Client: My target is a bacterial DUF1653 domain-containing protein: MSMKTGLYRHYKGKDYFVFQIAHHSETHEPLVVYRCLYGDYSWWVRPMDMFTESVELAGESIARFRFVRELDEQEIRQYAAPAVGDGALE

My starting binder is an antibody Fv: VH: EVQLVQSGAEVKKPGESLKISCKGSGYTFTSYWIGWVRQMPGKGLEWMGIINPGSGGTRYSPSFQGQVTISADKSITTAYLQWSSLKASDTAMYYCARPKHKFGDGIFGLWGQGTLVTVSS VL: DIVMTQTPLSSPVTLGQPASISCRSSQSLDTILGDGHLSWLQQRPGQPPRLLIYEDVLRFSGVPDRFSGSGAGTDFTLKISRVEAEDVGVYYCMQDKEFPLTFGGGTKVEIK

Where do they meet?

Consultant: The structures and outcomes here are all computed, not measured. Numbering is sequential along each chain; H: and L: mark the binder's heavy and light chains, and unprefixed residues are the target's. CDR-H3 reaches Pro47, Met50 and Glu53. CDR-L1 lies against Trp44 and Arg46, while CDR-L2 meets Tyr11, Lys12, Arg64 and the strand from Val55 to Leu57.

Client: With the start as the current lead, what does H:K102E/L:D35N do?

Consultant: It is expected to give a much weaker binder. L:Asp35 forms salt bridges with Arg46 and Arg64, which neutral asparagine cannot. H:Lys102 only grazes Glu29 and Asp49, but glutamate might repel them. No reliable pose emerges, so both explanations are inferences.

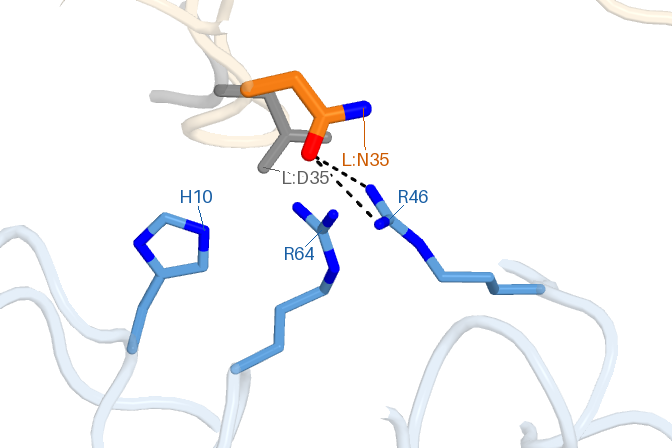
L:D35N is shown with His10, Arg46 and Arg64, the old side chain gray, the new orange and target residues blue. In every panel, a dashed line is a polar contact in that particular model; the text follows the consensus of the predictions, so the two can differ.

Client: And L:I32L/L:L58K?

Consultant: Expect a far weaker binder, with no dependable pose. L:Ile32 rests on Trp44, and L:Leu58 on Tyr11, Val55 and Leu57. Lysine's charge probably suits that hydrophobic patch poorly, though altered branching at L:32 may also matter.

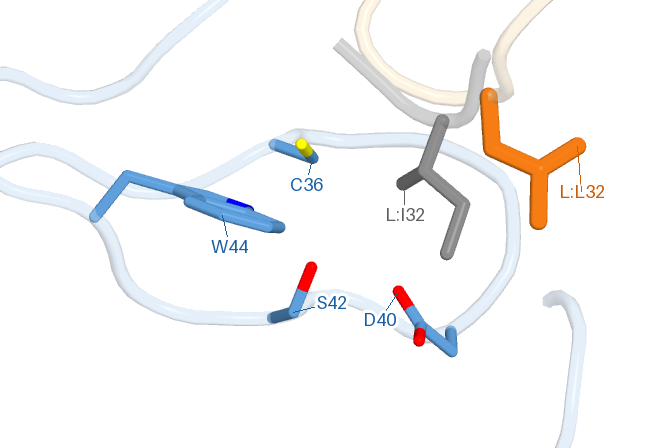
L:I32L is overlaid on the earlier pose beside Cys36, Asp40, Ser42 and Trp44.

Client: What about H:H101V/L:E55F?

Consultant: Predicted binding is much weaker, and the placement uncertain. H:His101 hydrogen-bonds to Glu53, while L:Glu55 hydrogen-bonds to Tyr11 and pairs with Arg64. Neither nonpolar replacement can make those side-chain bonds.

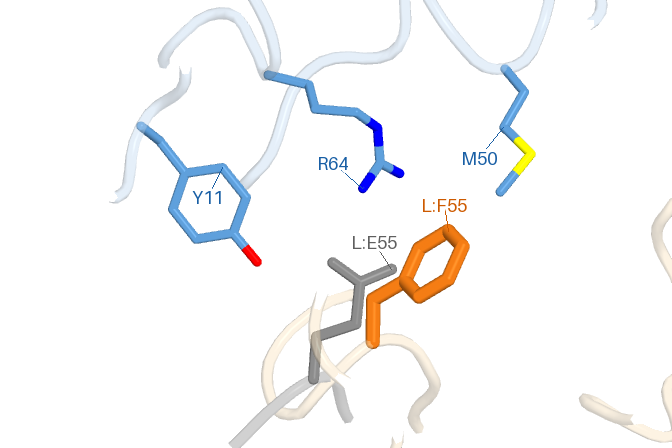
L:E55F appears with Tyr11, Met50 and Arg64.

Client: How does H:K100S/L:L58N fare?

Consultant: It is expected to be a far weaker binder. Serine cannot keep H:Lys100's salt bridge to Glu53, and polar asparagine presumably packs less well than L:Leu58. Its own contacts remain unresolved.

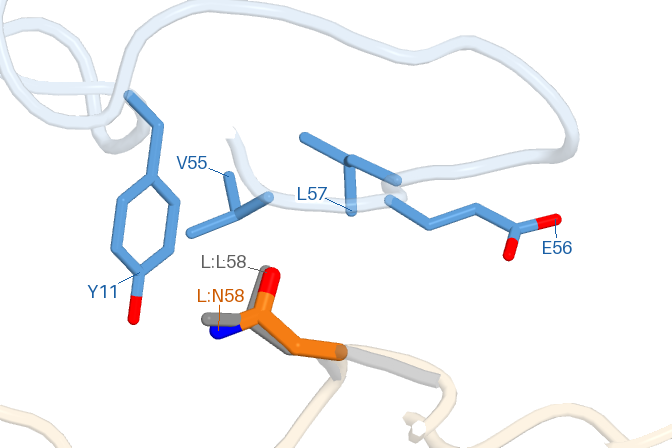
L:L58N is overlaid on the earlier pose with Tyr11, Val55, Glu56 and Leu57.

Client: And L:Y54L/L:E55D?

Consultant: Much weaker binding is predicted, without a settled pose. Aspartate keeps L:Glu55's charge but may fall short of Tyr11 and Arg64. Framework residue L:Tyr54 only brushes Val55 and Arg64, yet could support the loop.

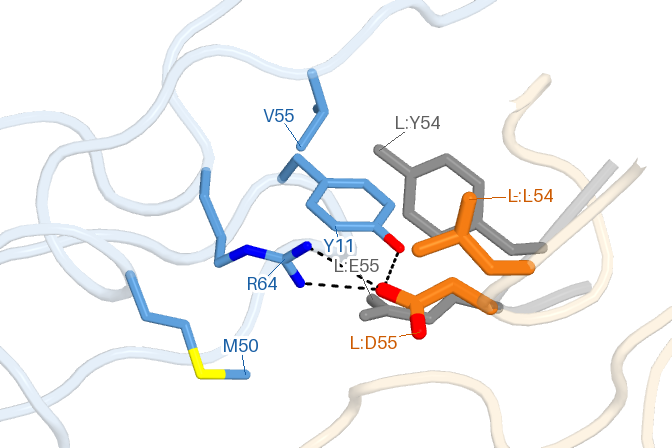
L:Y54L/L:E55D is drawn with Tyr11, Met50, Val55 and Arg64.

Client: What follows from L:L33Y/L:Y54D?

Consultant: A weaker binder is expected. L:Tyr33 still touches Trp44, its backbone bonds moving from Tyr16 and Tyr38 to Tyr34 and Arg46. L:Asp54 makes no lasting contact. Elsewhere, H:Lys100 loses Glu53 and sits near the likewise positive Arg64, a plausible cost.

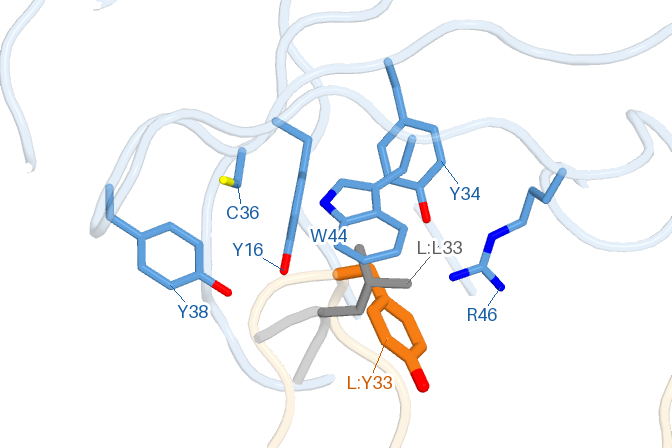
L:L33Y appears among Tyr16, Tyr34, Tyr38, Trp44 and Arg46.

Client: And L:L33F/L:E55I?

Consultant: This step is expected to give a much weaker binder, which cannot be placed reliably. Phenylalanine might still cover Trp44, but isoleucine cannot reproduce L:Glu55's polar bonds to Tyr11 and Arg64.

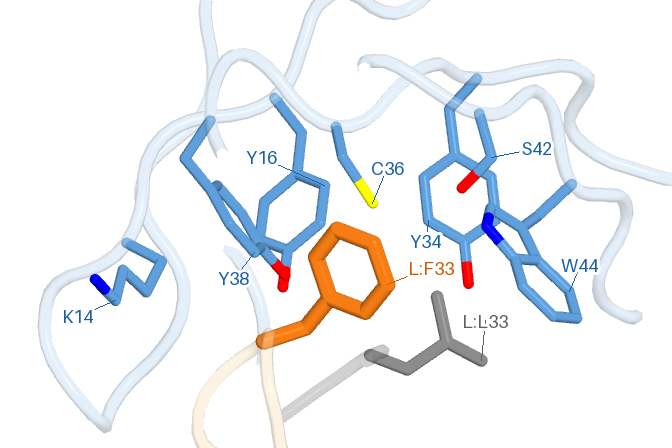
L:L33F is overlaid on the earlier pose near Tyr16, Tyr38 and Trp44.

Client: What about L:E55I/L:L58K?

Consultant: Predicted binding falls steeply, leaving no trustworthy pose. Both original residues lean on Tyr11. The pair removes an acid beside Arg64 and brings charge to a hydrophobic patch; either could be responsible.

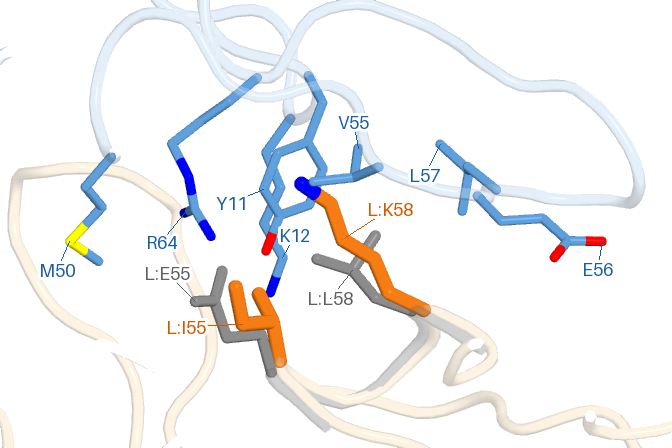
L:E55I/L:L58K is overlaid on the earlier pose with Tyr11, Val55, Leu57 and Arg64.

Client: And H:D105V/L:D35Y?

Consultant: Expect a much weaker binder of uncertain placement. Tyrosine may crowd L:Asp35's space by His10, Arg46 and Arg64. H:Asp105 has no stable target contact, so contacts cannot explain any part it plays.

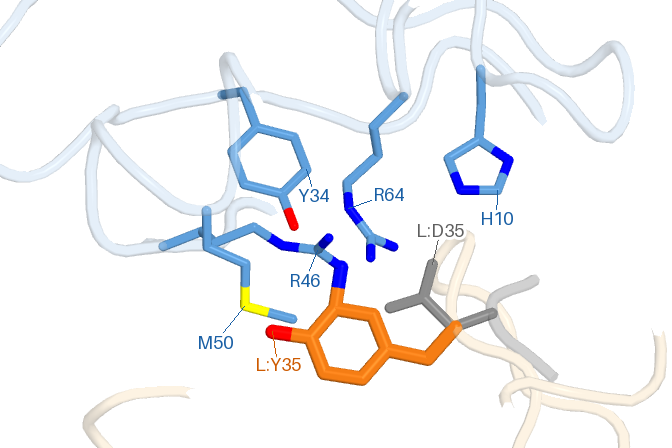
L:D35Y is shown with His10, Tyr34, Arg46, Met50 and Arg64.

Client: How about L:D35Q/L:V57E?

Consultant: That too is expected to be far weaker, with no clear pose. Glutamine is longer than L:Asp35 and uncharged, while glutamate puts charge where L:Val57 meets the target's Leu57. Their effects cannot be separated.

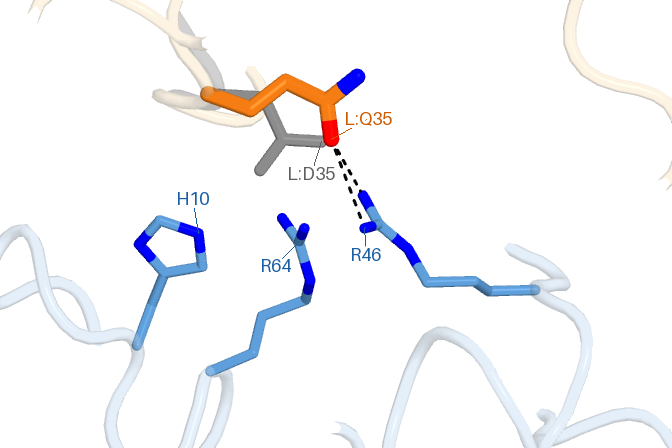
L:D35Q appears beside His10, Arg46 and Arg64.

Client: And H:F103V/L:L33E?

Consultant: This is expected to be a stronger binder and becomes the current lead. H:Phe103 touches Glu29 and Pro47; the smaller valine meets Pro47 and Met50, perhaps a better hydrophobic match. L:Glu33 retains the Trp44 contact and backbone bond to Tyr16, though not that to Tyr38. L:Asp56 also settles against Lys12. Neither edit earns the credit alone.

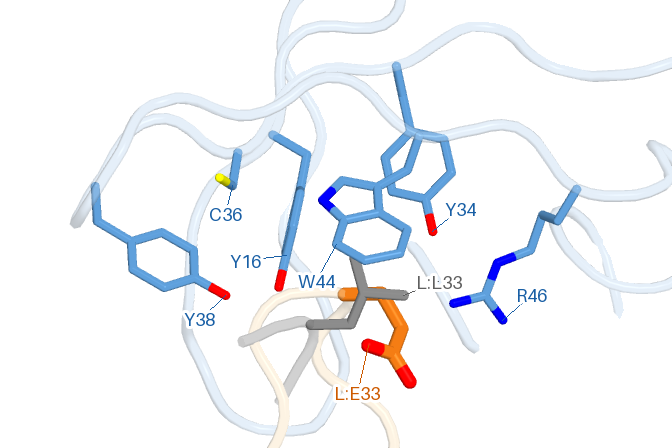
L:L33E is drawn with Tyr16, Tyr34, Tyr38, Trp44 and Arg46.

Client: What does H:H101Y/L:R59S do on that background?

Consultant: A stronger binder is expected, so both edits carry forward. H:Tyr101 keeps histidine's contacts with Met50 and Glu53 and adds a hydrogen bond to Arg64, plausibly through its longer reach. That may outweigh the lost salt bridges from L:59 to Glu56 and H:Lys100 to Glu53. L:Ser59 still holds Glu56 backbone to backbone.

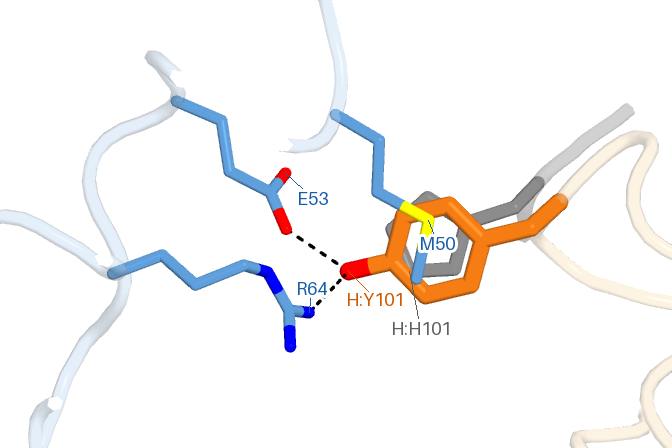
H:H101Y appears with Met50, Glu53 and Arg64.

Client: And L:L58M/L:S59Y?

Consultant: Predicted binding is much weaker than the current lead's. L:Met58 keeps Tyr11 and Val55 and adds Leu57; L:Tyr59 keeps Glu56 and adds Ala58. L:Val57 leaves Tyr11 amid other shifts, but the contacts do not explain so large a drop.

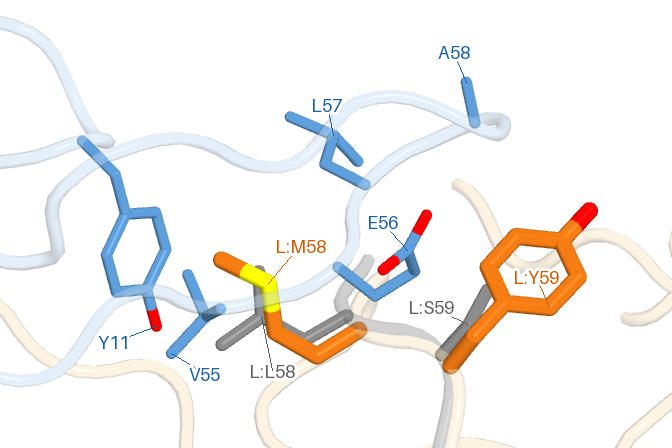
L:L58M/L:S59Y is shown with Tyr11, Val55, Glu56, Leu57 and Ala58.

Client: What about L:I32Y/L:S59R?

Consultant: Expect a stronger binder, which becomes the current lead. Where isoleucine lies against Asp40 and Trp44, the broader L:Tyr32 also covers Cys36, Tyr38 and Gly39, its backbone bond switching from Tyr38 to Tyr16. The restored L:Arg59 regains its Glu56 salt bridge, and H:Lys100 rejoins Glu53. Packing and charge pairing may both contribute.

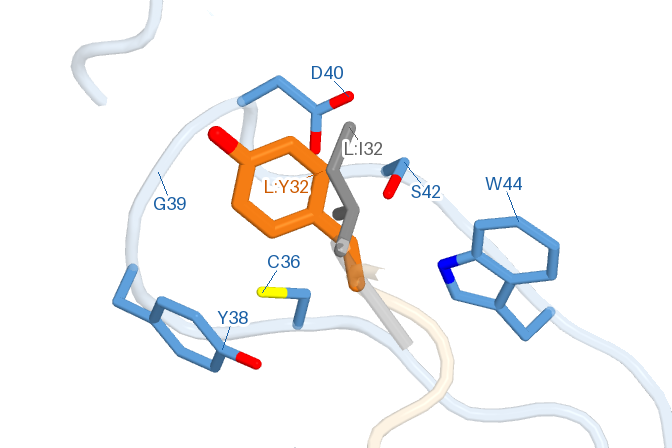
L:I32Y appears among Cys36, Tyr38, Gly39, Asp40, Ser42 and Trp44.

Client: And H:Y101S/L:D56T?

Consultant: A far weaker binder is expected. Little H:Ser101 loses tyrosine's bonds to Glu53 and Arg64 and scarcely reaches Met50. L:Thr56 gives up aspartate's packing and salt bridge with Lys12. Either loss could be costly.

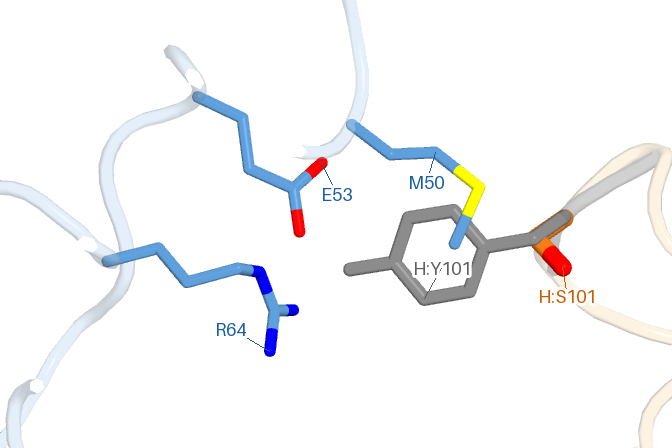
H:Y101S is drawn with Met50, Glu53 and Arg64.

Client: How does L:G34S/L:L58W fare?

Consultant: It is predicted to bind much more weakly, with no credible pose. L:Gly34's backbone bonds to His10 and Tyr16 may need glycine's flexibility, and tryptophan may be too bulky for L:Leu58's patch.

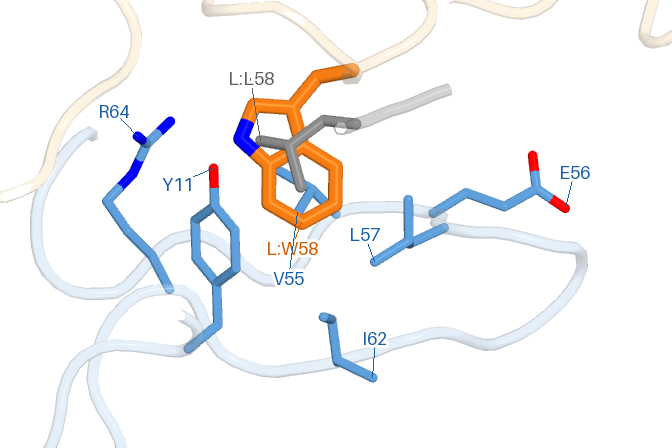
L:L58W appears with Tyr11, Val55, Leu57, Ile62 and Arg64.

Client: And L:D35A/L:R59Q?

Consultant: Expected binding is about unchanged, and the current lead stays. L:Ala35 loses the bonds to His10, Arg46 and Arg64 but gains a backbone bond to Lys12, while L:Gly34 gains one to Arg46. L:Gln59 holds Glu56 without the salt bridge. The new bonds may compensate, which suggests that losing L:Asp35's charge does not by itself explain the earlier drops.

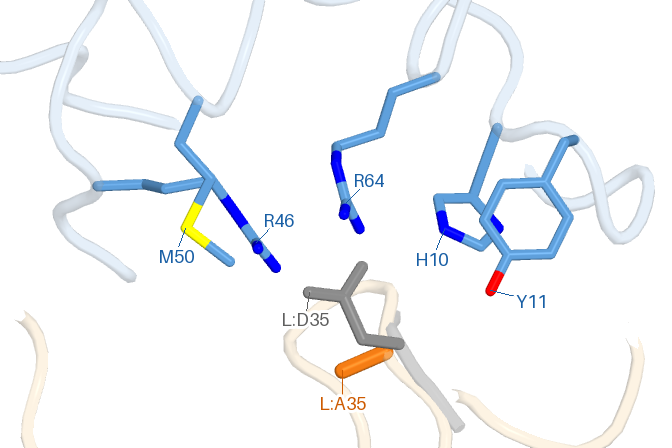
L:D35A is shown with His10, Tyr11, Arg46, Met50 and Arg64.

Client: Which design is best overall?

Consultant: The one carrying H:H101Y/H:F103V/L:I32Y/L:L33E. It has a confidently modelled interface and is expected to be a much stronger binder than the start: VH: EVQLVQSGAEVKKPGESLKISCKGSGYTFTSYWIGWVRQMPGKGLEWMGIINPGSGGTRYSPSFQGQVTISADKSITTAYLQWSSLKASDTAMYYCARPKYKVGDGIFGLWGQGTLVTVSS VL: DIVMTQTPLSSPVTLGQPASISCRSSQSLDTYEGDGHLSWLQQRPGQPPRLLIYEDVLRFSGVPDRFSGSGAGTDFTLKISRVEAEDVGVYYCMQDKEFPLTFGGGTKVEIK

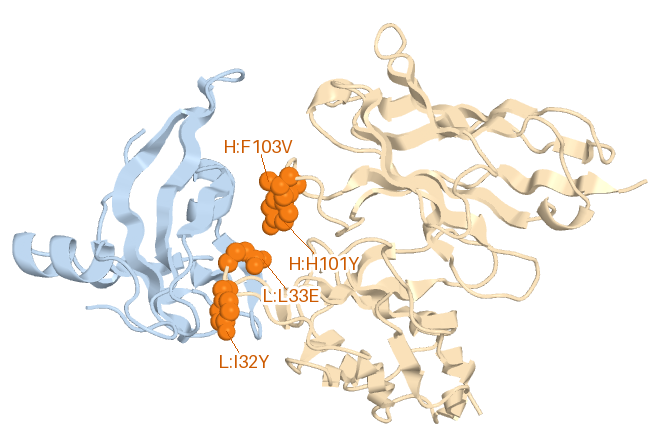
The whole final complex shows the target pale blue, the binder pale orange and side chains changed from the start as orange spheres.

Client: So what does this target want from a binder?

Consultant: The predictions favor tyrosine at H:101, spanning Met50, Glu53 and Arg64, and at L:32, spread from Cys36 to Trp44. Alongside them go a compact hydrophobic residue at H:103 and glutamate at L:33. In CDR-L2 they favor keeping L:Glu55 for Tyr11 and Arg64, L:Asp56 for Lys12, and L:Val57 and L:Leu58 for the hydrophobic patch. The salt bridges from H:100, L:35 and L:59 look more negotiable.

They argue against replacing L:Glu55 or L:Leu58, even conservatively, shrinking H:101, enlarging L:Gly34, or putting an amide or tyrosine at L:35. Every step pairs two edits, so each single-position preference remains an inference.